The starting design was an antibody Fv set against a HicB-like antitoxin domain-containing protein from Caulobacter. Its structures and all the binding outcomes below are a computer model's predictions, and none was measured.

Target: MRYFAIVESHDGEYGVSFPDLPGCVAMGATPEAALSNAVLALRDWSATYLRQEPLMPTPSSEQAVRQAYEGDIAPGAALALVALERPCLRVGC

Starting design: VH: QVQLVESGGGVVQPGRSLRLSCAASGFTLSRSDMHWVRQTPDRGLEWVAIITAHGNNKFYADSVKGRFTISRDNYKNTLYLQMNSLRAEDTAVYFCARDDAGLRFGSAMDYWGQGTLVTVSS VL: DIQMTQSPSTLSASVGDRVTITCRASQSVYFGLAWYQQKPGKAPKLLIYKISTLQTGVPSRFSGSGSGTEFTLTISGLQPDDFVTYYCLQTYLTYTFGQGTKVEIK

The two are predicted to dock like this:
């Protein structure tokens, strides 16, 4: 399952937010570090959410995300696709 | 200038329904995440619900899940809270709030309305 | 739900004092931590979001710090208007306010 994320610069750092998942955010000194931290934040967000809810929120399409944030995406911001990591289900993990 | 004005509060009996409205001006409501938050003197602030930009996702506090529905009308630039099966513990001042969460990460509710009082009593 | 424990519940201080209010989360909330001020009869006012970022128009005597599960609001040089109630808010998953801290004049 994959969610679109917005990567933007802020005060010499980079932030990542998920339009479909309010409050799921990460930061890093580079876009790559911020996205790596966003993978971990998404995993932890989803684990906590699923303790109380049966299903993750449905991911929006790229078109829906771009239409929702048209004109609000800052210059130099980028749209990324972030996969929700699956837990290891094999014996001996 | 951003402005939020709540209305629709009043006195109702337990088990009844009430719909709150929040009229927004100075920004496009559908491009922000919008919240309802309630407050009592003894319990303080309690988050109630969020609707994400363009109304695709809705999230609720456990205390209201299944009874309250957040929605909006983009044409009227108005946020709603439908409150069904009201209980005495739902008595509170209800605020609507804007979360400028478009491209901001780690954002929080930056603009709030004045609040509207809901009293649930027999 | 993520629980937020705010302390102290009440704090007595004098104009010019430095005070510290603490919030503890039941799990990591990453950068999803904000601080609000509320005057009687008014809506809450955002002071700090993203742990340490001052909202526009908020005086620099307010500062936020912390990480993970422990967060602090510091007010350096209390002013007469600062003797009001303060709330933390986690914004990481759903939304949970702390119980509030009333700052009273000694």
């Amino acid at each position: 399952m994959r969610y679109f994320a917005i990567v933007e610069s802020h005060d010499g750092e980079y932030g990542v937010s998920f339009p479909d998942l309010p409050g799921c955010v990460a930061m890093g000194a580079t876009p790559e570090a911020a996205l790596s931290n966003a993978v971990l934040a998404l995993r932890d967000w989803s684990a906590t959410y699923l303790r109380q809810e049966p299903l993750m929120p449905t991911p929006s399409s790229e078109q829906a995300v771009r239409q929702a944030y048209e004109g609000d995406i800052a210059p130099g911001a980028a749209l990324a696709l972030v996969a929700l990591e699956r837990p290891c289900l094999r014996v001996g993990c | 200038q951003v402005q939020l004005v709540e209305s629709g509060g009043g006195v109702v009996q337990p088990g009844r329904s009430l719909r709150l409205s929040c009229a927004a001006s100075g920004f496009t409501l559908s491009r922000s995440d919008m919240h309802w938050v309630r407050q009592t003197p003894d319990r303080g602030l309690e988050w109630v619900a969020i609707i994400t930009a363009h109304g695709n996702n809705k999230f609720y506090a456990d205390s209201v899940k299944g009874r309250f529905t957040i929605s909006r009308d983009n044409y009227k630039n108005t946020l709603y809270l439908q409150m069904n099966s009201l209980r005495a513990e739902d008595t509170a001042v209800y605020f609507c709030a804007r979360d400028d969460a478009g491209l901001r990460f780690g954002s929080a509710m930056d603009y709030w309305g004045q609040g509207t009082l809901v009293t649930v009593s027999s | 739900d993520i629980q937020m424990t705010q302390s102290p519940s009440t704090l007595s201080a004098s104009v010019g004092d430095r005070v510290t209010i603490t919030c503890r989360a039941s799990q990591s909330v990453y950068f999803g931590l904000a601080w609000y001020q509320q005057k009687p009869g008014k809506a809450p006012k955002l002071l700090i979001y993203k742990i340490s970022t001052l909202q526009t128009g908020v005086p620099s005597r307010f500062s936020g710090s912390g990480s993970g599960t422990e967060f602090t609001l510091t007010i350096s040089g209390l002013q007469p208007d600062d003797f009001v109630t303060y709330y933390c808010l986690q914004t990481y998953l759903t939304y949970t306010f702390g119980q509030g801290t009333k700052v009273e004049i000694k």

Binder residues carry H: for the heavy chain or L: for the light, and target residues have no prefix. Numbering runs sequentially along each chain.

The second heavy-chain loop sat over the target's Pro22, with H:Phe59 reaching on to Trp45, Tyr49 and Pro57. From the third heavy-chain loop, H:Phe105 lay across the strands bearing Glu8, His10, Val25 and Met27. The light chain met a helix, with L:Tyr30 at Asp44, and L:Tyr92 and L:Leu93 around Trp45. Each trial was built on and compared with the best design so far, called the reference.

The first trial changed H:asparagine 57 to lysine and H:serine 107 to leucine, and this sequence was predicted to bind more tightly. The asparagine had hydrogen-bonded to the backbone of Asp20. The longer, positive lysine formed a salt bridge with that residue, packed against Pro57 and Thr58, and hydrogen-bonded to the Thr58 backbone. H:Leu107 grazed Val25, where serine had made no steady contact. The lysine looked the likelier contributor, though neither was tested alone. Both were carried forward in the new reference.

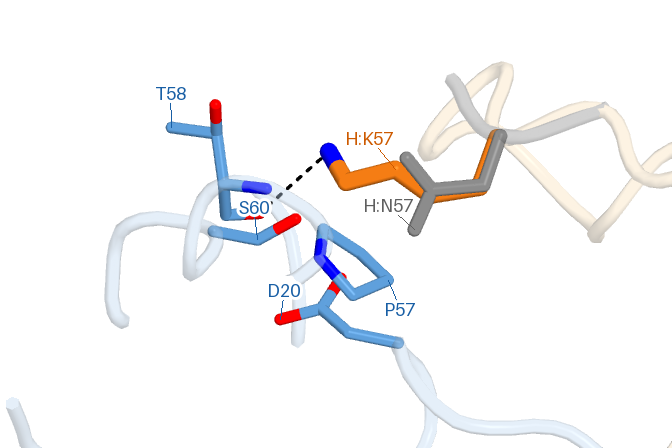
H:asparagine 57 to lysine beside Asp20, Pro57 and Thr58, with the old side chain gray, the new one orange and target residues blue. Throughout, dashed lines are the polar contacts of just the one model drawn; the description keeps to bonds found in a majority of the models.

Changing L:tyrosine 30 to methionine, in the first light-chain loop, was likely a wash. Tyrosine had packed against Asp44 and hydrogen-bonded to it, whereas methionine found no lasting partner. That hydrogen bond therefore seemed dispensable. The reference stayed as it was.

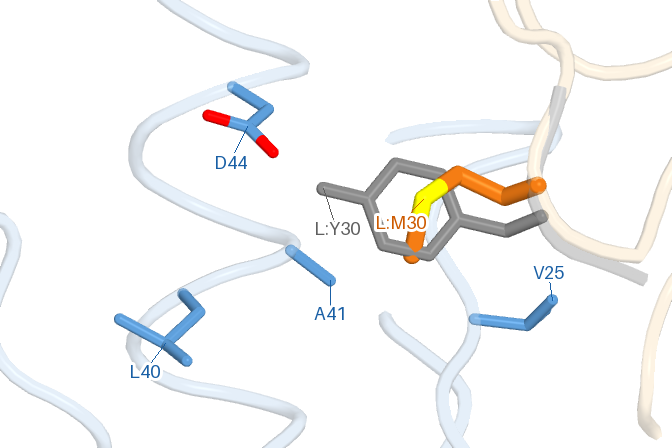
L:tyrosine 30 to methionine near Ala41 and Asp44.

For the variant with L:tyrosine 92 to leucine and L:tyrosine 95 to valine, predicted binding strength shrank sharply. L:Tyr92 had packed on Trp45 and made hydrogen bonds involving the backbone of Ala41 and Trp45, but leucine only brushed Gly23. Valine lost the faint touch of L:Tyr95 on Pro22 and Gly23. Position 92 gave up much more, making it the stronger suspect.

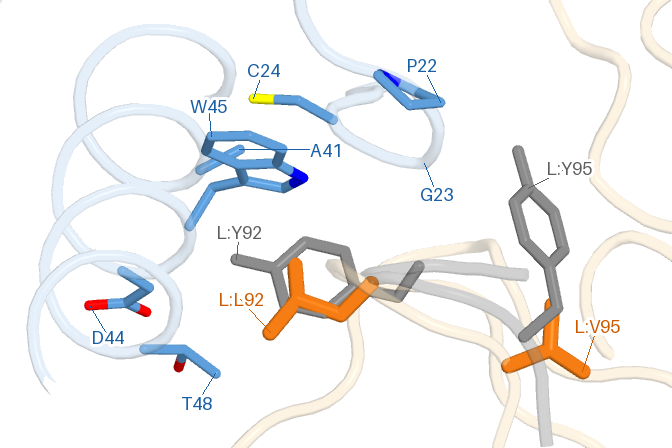
L:tyrosine 92 to leucine and L:tyrosine 95 to valine, with Pro22, Gly23, Ala41 and Trp45.

Applied together, H:phenylalanine 105 to glutamine and L:tyrosine 92 to glutamine were predicted to be very detrimental. The phenylalanine had covered Gly15, Val16, Ser17, Val25 and Met27, and glutamine kept only Gly15. L:Gln92 merely skimmed Trp45 and its surroundings. Flexible polar side chains probably made poor covers for these largely nonpolar patches.

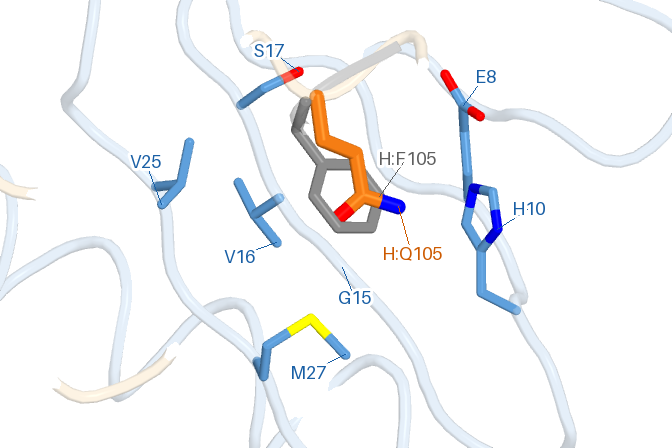
H:phenylalanine 105 to glutamine beside Gly15, Ser17, Val25 and Met27.

Introducing H:leucine 103 to glutamate and L:tyrosine 30 to aspartate lowered predicted binding. Glutamate packed on His10 as leucine had, while aspartate lost the hold on Asp44. Methionine had shed that contact harmlessly, so the added negative charge near the target's Asp44 or Glu8 was a more plausible cause.

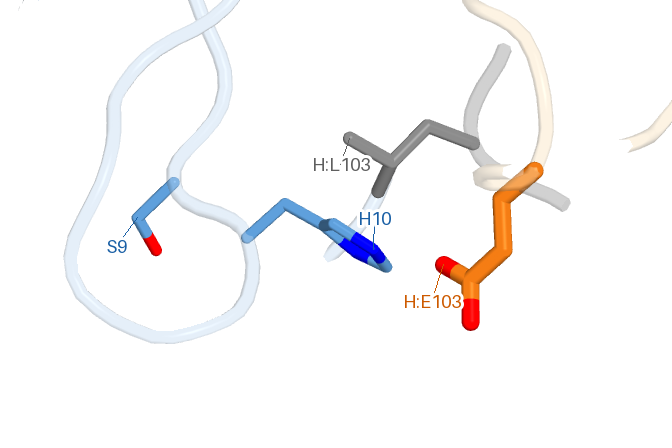
H:leucine 103 to glutamate next to Ser9 and His10.

The next sequence combined H:histidine 54 to asparagine, H:arginine 104 to leucine, L:tyrosine 30 to leucine and L:tyrosine 92 to threonine, and was predicted to bind far more loosely. H:Asn54 traded Gln67 and Ala68 for packing on Pro19 and hydrogen bonds to Asp20 and Ser60. H:Leu104 left Tyr69 and Asp72 for Gly15 and Met27. L:Leu30 lost Asp44, and L:Thr92 kept only a weak touch around Trp45. The new contacts apparently fell short of the old, though no one replacement could be blamed.

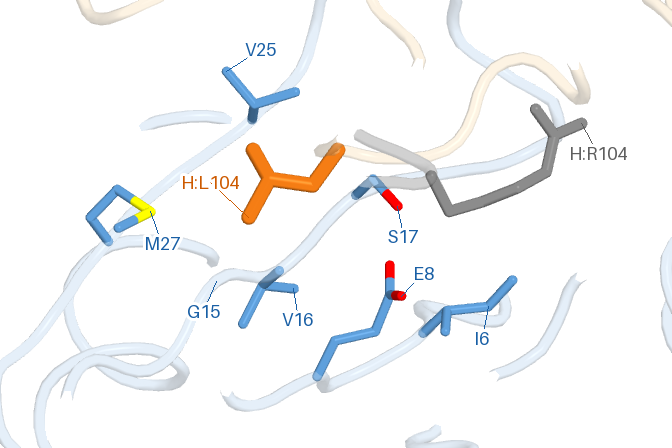
H:arginine 104 to leucine, with Gly15, Val25 and Met27.

The combination of H:leucine 103 to isoleucine, L:tyrosine 30 to glutamate, L:phenylalanine 31 to aspartate and L:tyrosine 92 to valine was likely a major setback. The original residues had met His10, Asp44, Met27 and Trp45, respectively. The variant could not be placed reliably on the target, so its contacts offered no explanation. Stripping aromatic rings from the light chain while adding acids may have been too much.

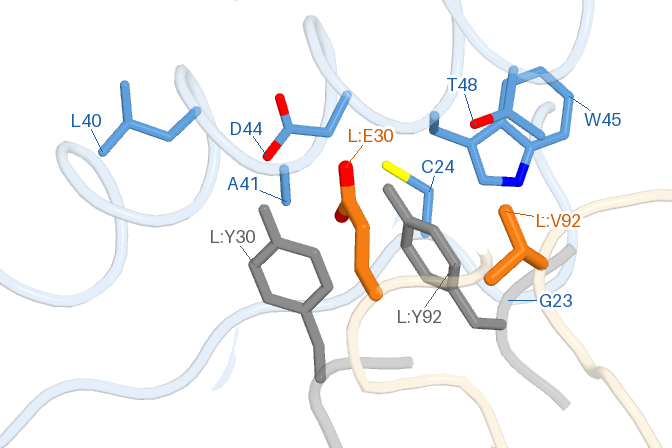
L:tyrosine 92 to valine and L:tyrosine 30 to glutamate, with Ala41, Asp44 and Trp45.

With H:threonine 52 to tryptophan, computed binding strength shrank. Threonine had rested on Pro22. Tryptophan reached Gly23 as well, but the binder shifted: H:Ile50 came off Pro22, H:His54 off Ala68, and H:Lys57 no longer packed on Asp20. Despite fresh contacts for H:Phe59, the large ring seemed to cost its neighbors more than it added.

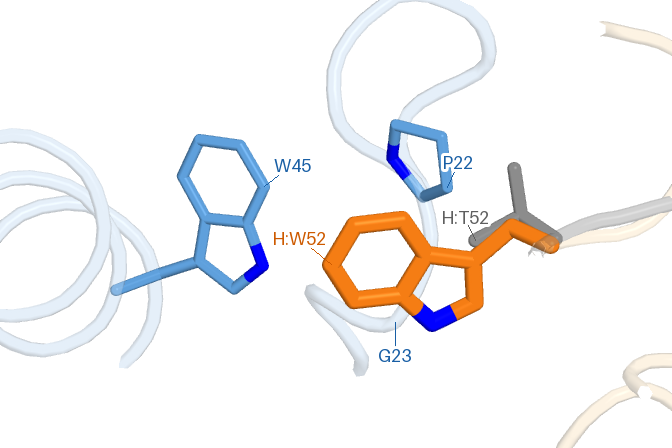
H:threonine 52 to tryptophan beside Pro22 and Gly23, with the old binder laid onto the new pose.

On its own, L:tyrosine 92 to threonine was predicted to be severely detrimental. The short side chain barely reached Trp45, the hydrogen bonds to the helix disappeared, and neighboring L:Leu93 lost Tyr49. This isolated position 92 as a likely anchor, and suggested that losing its ring could account for much of the earlier damage.

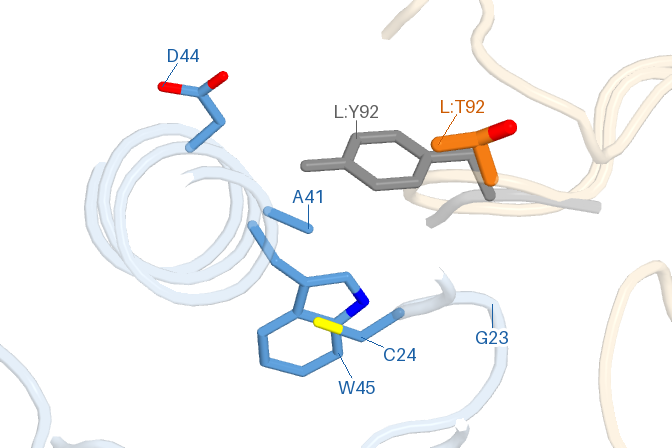
L:tyrosine 92 to threonine near Ala41, Asp44 and Trp45.

Introducing H:threonine 52 to isoleucine with H:arginine 104 to tyrosine reduced predicted binding. Isoleucine kept Pro22, but H:Ile50 lost it, as had happened with tryptophan. Tyrosine left Tyr69 and Asp72 for Gly15, Val25 and Met27, while H:Phe105 lost Ser17 and Val25. Both larger nonpolar surfaces may have displaced a neighbor.

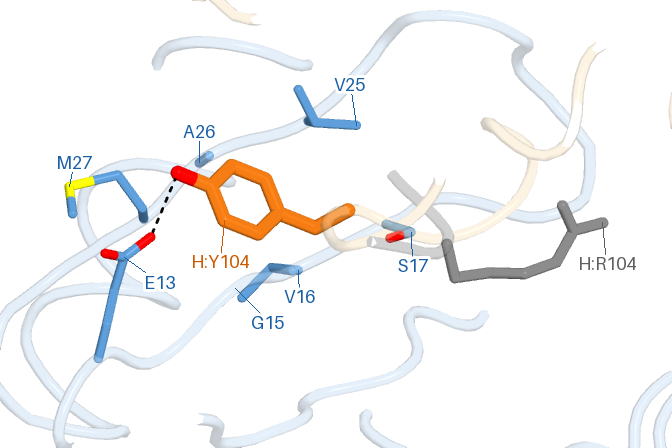
H:arginine 104 to tyrosine near Gly15, Val25 and Met27, with the old binder laid onto the new pose.

The sequence containing H:leucine 103 to tyrosine was predicted to bind about as tightly as the reference. Leucine's packing on His10 went, and tyrosine made no stable contact in its place, suggesting that this touch contributed little. The replacement was not kept.

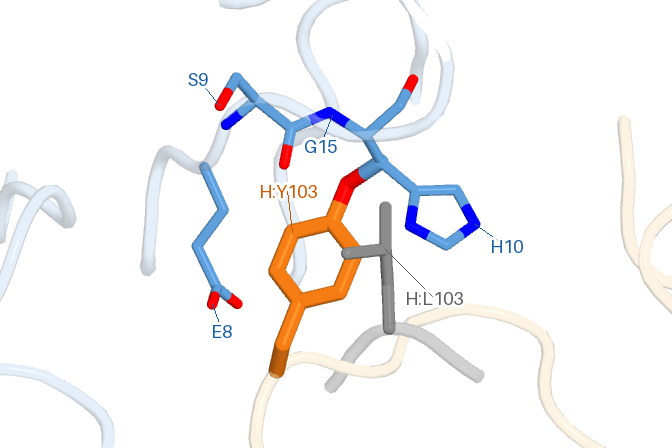
H:leucine 103 to tyrosine near Glu8 and His10, with the old binder laid onto the new pose.

Changing H:lysine 57 to tryptophan, H:phenylalanine 59 to tryptophan, H:phenylalanine 105 to asparagine and L:tyrosine 30 to glutamate was likely a large setback. H:Trp57 kept Pro57 but gave up the Asp20 salt bridge and the bond to Thr58. H:Trp59 held Tyr49 and gained Trp45, losing Pro22 and Pro57. H:Asn105 hardly reached the strands, L:Glu30 put a negative charge beside Asp44, and the whole binder moved. Any of these could have contributed.

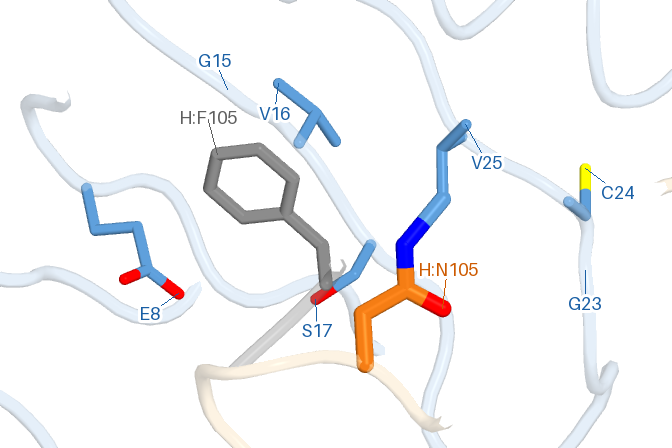
H:phenylalanine 105 to asparagine, with Ser17, Gly23 and Val25.

For the variant with H:arginine 31 to serine, H:phenylalanine 59 to histidine, L:phenylalanine 31 to glutamate and L:threonine 91 to isoleucine, predicted binding fell steeply. No dependable pose emerged. The arginine and threonine had made only glancing contacts, so suspicion fell on the phenylalanines: H:Phe59 had packed on Pro22, Tyr49 and Pro57, and L:Phe31 on Met27, all surfaces suited to nonpolar partners.

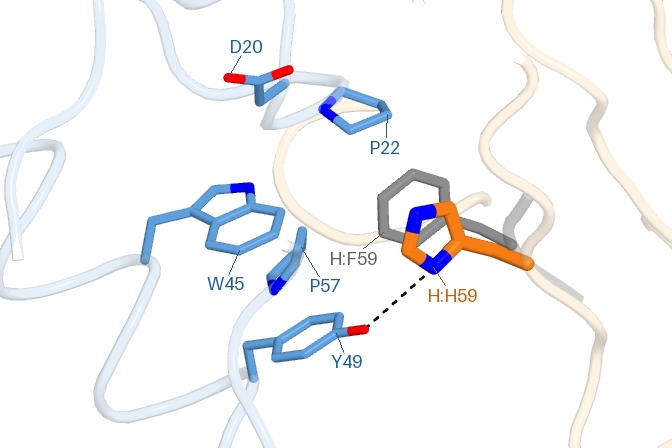
H:phenylalanine 59 to histidine, with Pro22, Tyr49 and Pro57.

Applied alone, L:tyrosine 30 to isoleucine was predicted to be highly detrimental. Isoleucine lost Asp44 and just touched Val25, but losing Asp44 had cost methionine nothing. Here, L:Tyr92 also lost its hydrogen bond to the Trp45 backbone, and L:Gln27 its bond to Thr48. A side chain branched close to the backbone may have unsettled the surrounding loops.

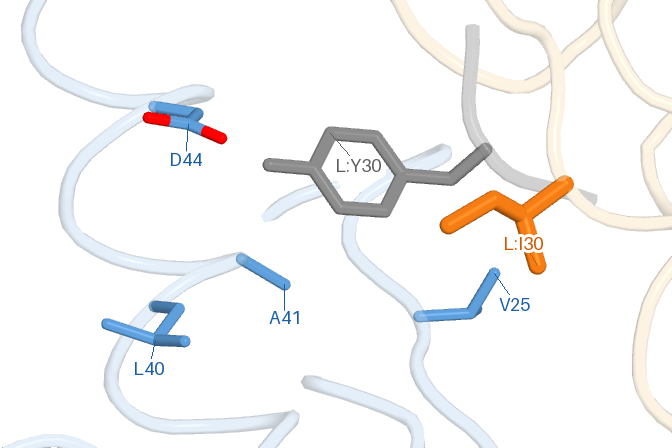
L:tyrosine 30 to isoleucine near Val25, Ala41 and Asp44.

Introducing H:glycine 55 to leucine raised predicted binding. Glycine, with no side chain, had made no steady contact. Leucine packed against Pro19, Val65, Ala68 and Tyr69, apparently filling a vacant hydrophobic patch between a loop and a helix. Next door, H:His54 gained Asp72. This design became the reference.

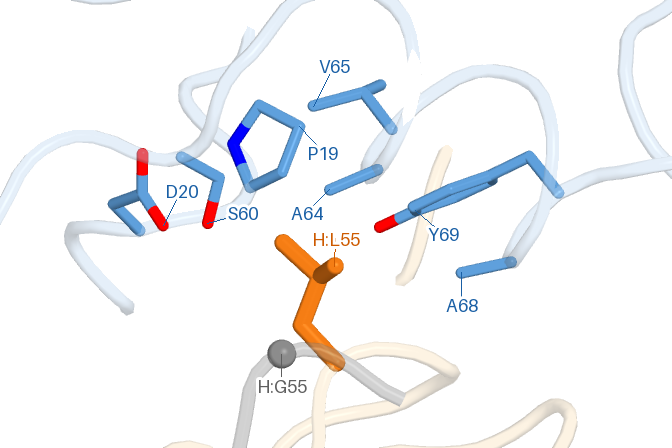
H:glycine 55 to leucine among Pro19, Val65, Ala68 and Tyr69.

The sequence containing H:phenylalanine 105 to leucine, L:tyrosine 92 to phenylalanine, L:leucine 93 to histidine and L:threonine 94 to leucine was predicted to bind more tightly. L:Phe92 packed on Ala41, Asp44 and Trp45 and kept its own backbone's hydrogen bond to Trp45, suggesting that the ring mattered more than tyrosine's hydroxyl. L:His93 preserved leucine's packing on Trp45, Thr48 and Tyr49 and added a hydrogen bond to the Tyr49 backbone. H:Leu105 exchanged broad strand coverage for Val25 alone, and position 94 stayed clear of the target. The credit could not be divided, and all four entered the reference.

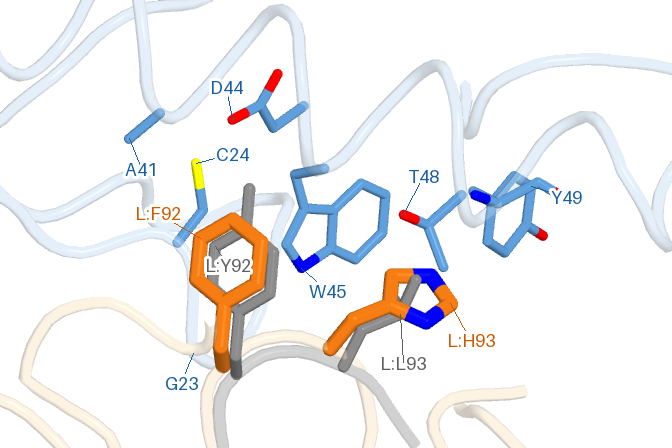
L:tyrosine 92 to phenylalanine and L:leucine 93 to histidine, with Asp44, Trp45, Thr48 and Tyr49.

Pairing H:leucine 105 to tryptophan with L:tyrosine 30 to asparagine likely made no difference. Tryptophan spread beyond Val25 to Glu8, His10, Gly15 and Met27. Asparagine gave up Ala41 and Asp44 for a hydrogen bond to the Val25 backbone. Either both were neutral or their effects canceled, and neither was kept.

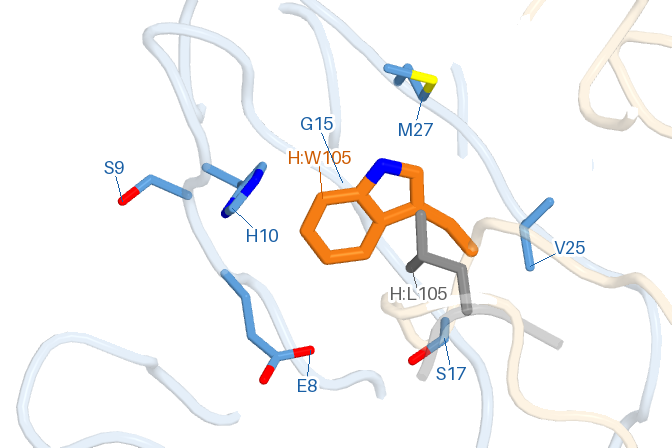
H:leucine 105 to tryptophan beside Glu8, His10, Val25 and Met27.

For the variant with H:leucine 55 to proline, H:glycine 102 to glutamate, H:leucine 105 to phenylalanine and L:histidine 93 to leucine, predicted binding strength shrank. Proline kept Pro19 and Ser60 but lost Val65 and Ala68, and H:His54 lost a hydrogen bond to Asp72. L:Leu93 kept the packing without the bond to Tyr49. Position 102 remained out of contact, while H:Phe105 regained broad strand coverage. That coverage apparently did not offset the losses.

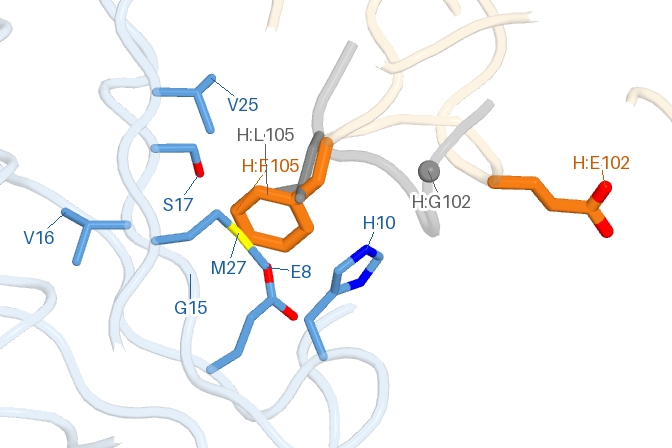
H:leucine 105 to phenylalanine and H:glycine 102 to glutamate, with Glu8, His10, Ser17 and Val25.

The best design was therefore the reference carrying H:Leu55, H:Lys57, H:Leu105, H:Leu107, L:Phe92, L:His93 and L:Leu94. It had a confidently modeled interface and was predicted to bind far better than the start.

Final design: VH: QVQLVESGGGVVQPGRSLRLSCAASGFTLSRSDMHWVRQTPDRGLEWVAIITAHLNKKFYADSVKGRFTISRDNYKNTLYLQMNSLRAEDTAVYFCARDDAGLRLGLAMDYWGQGTLVTVSS VL: DIQMTQSPSTLSASVGDRVTITCRASQSVYFGLAWYQQKPGKAPKLLIYKISTLQTGVPSRFSGSGSGTEFTLTISGLQPDDFVTYYCLQTFHLYTFGQGTKVEIK

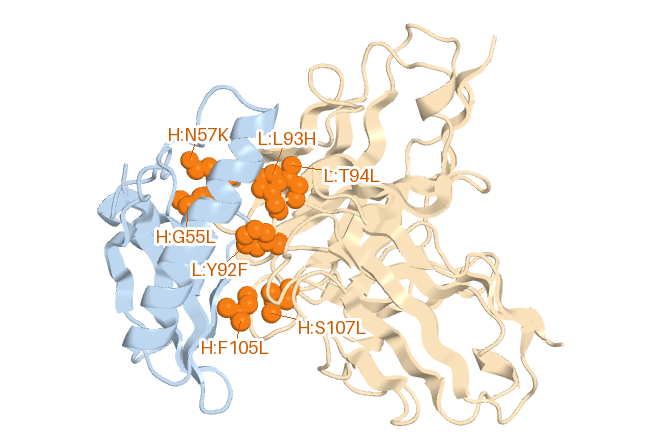
The final complex, with the target pale blue, the binder pale orange and side chains that differ from the start as orange spheres.

For this target, the predictions favored an aromatic ring at L:92 against Trp45 and a leucine at H:55 in the patch around Pro19, Val65 and Ala68. Single replacements supported the importance of both positions. Evidence from combinations favored lysine at H:57 opposite Asp20, histidine at L:93 beside Tyr49, and keeping the phenylalanines at H:59 and L:31 and the arginine at H:104, which finally formed salt bridges with Glu8 and Asp72. At H:105, leucine, phenylalanine and tryptophan all appeared workable, and broader contact brought no clear predicted gain.

The predictions disfavored nonaromatic residues at L:92, extra bulk at H:52 and isoleucine at L:30, although that position could do without its Asp44 bond. Acids at L:30 or L:31 and polar amides at H:105 appeared only in combinations predicted to bind worse, so they too looked best avoided.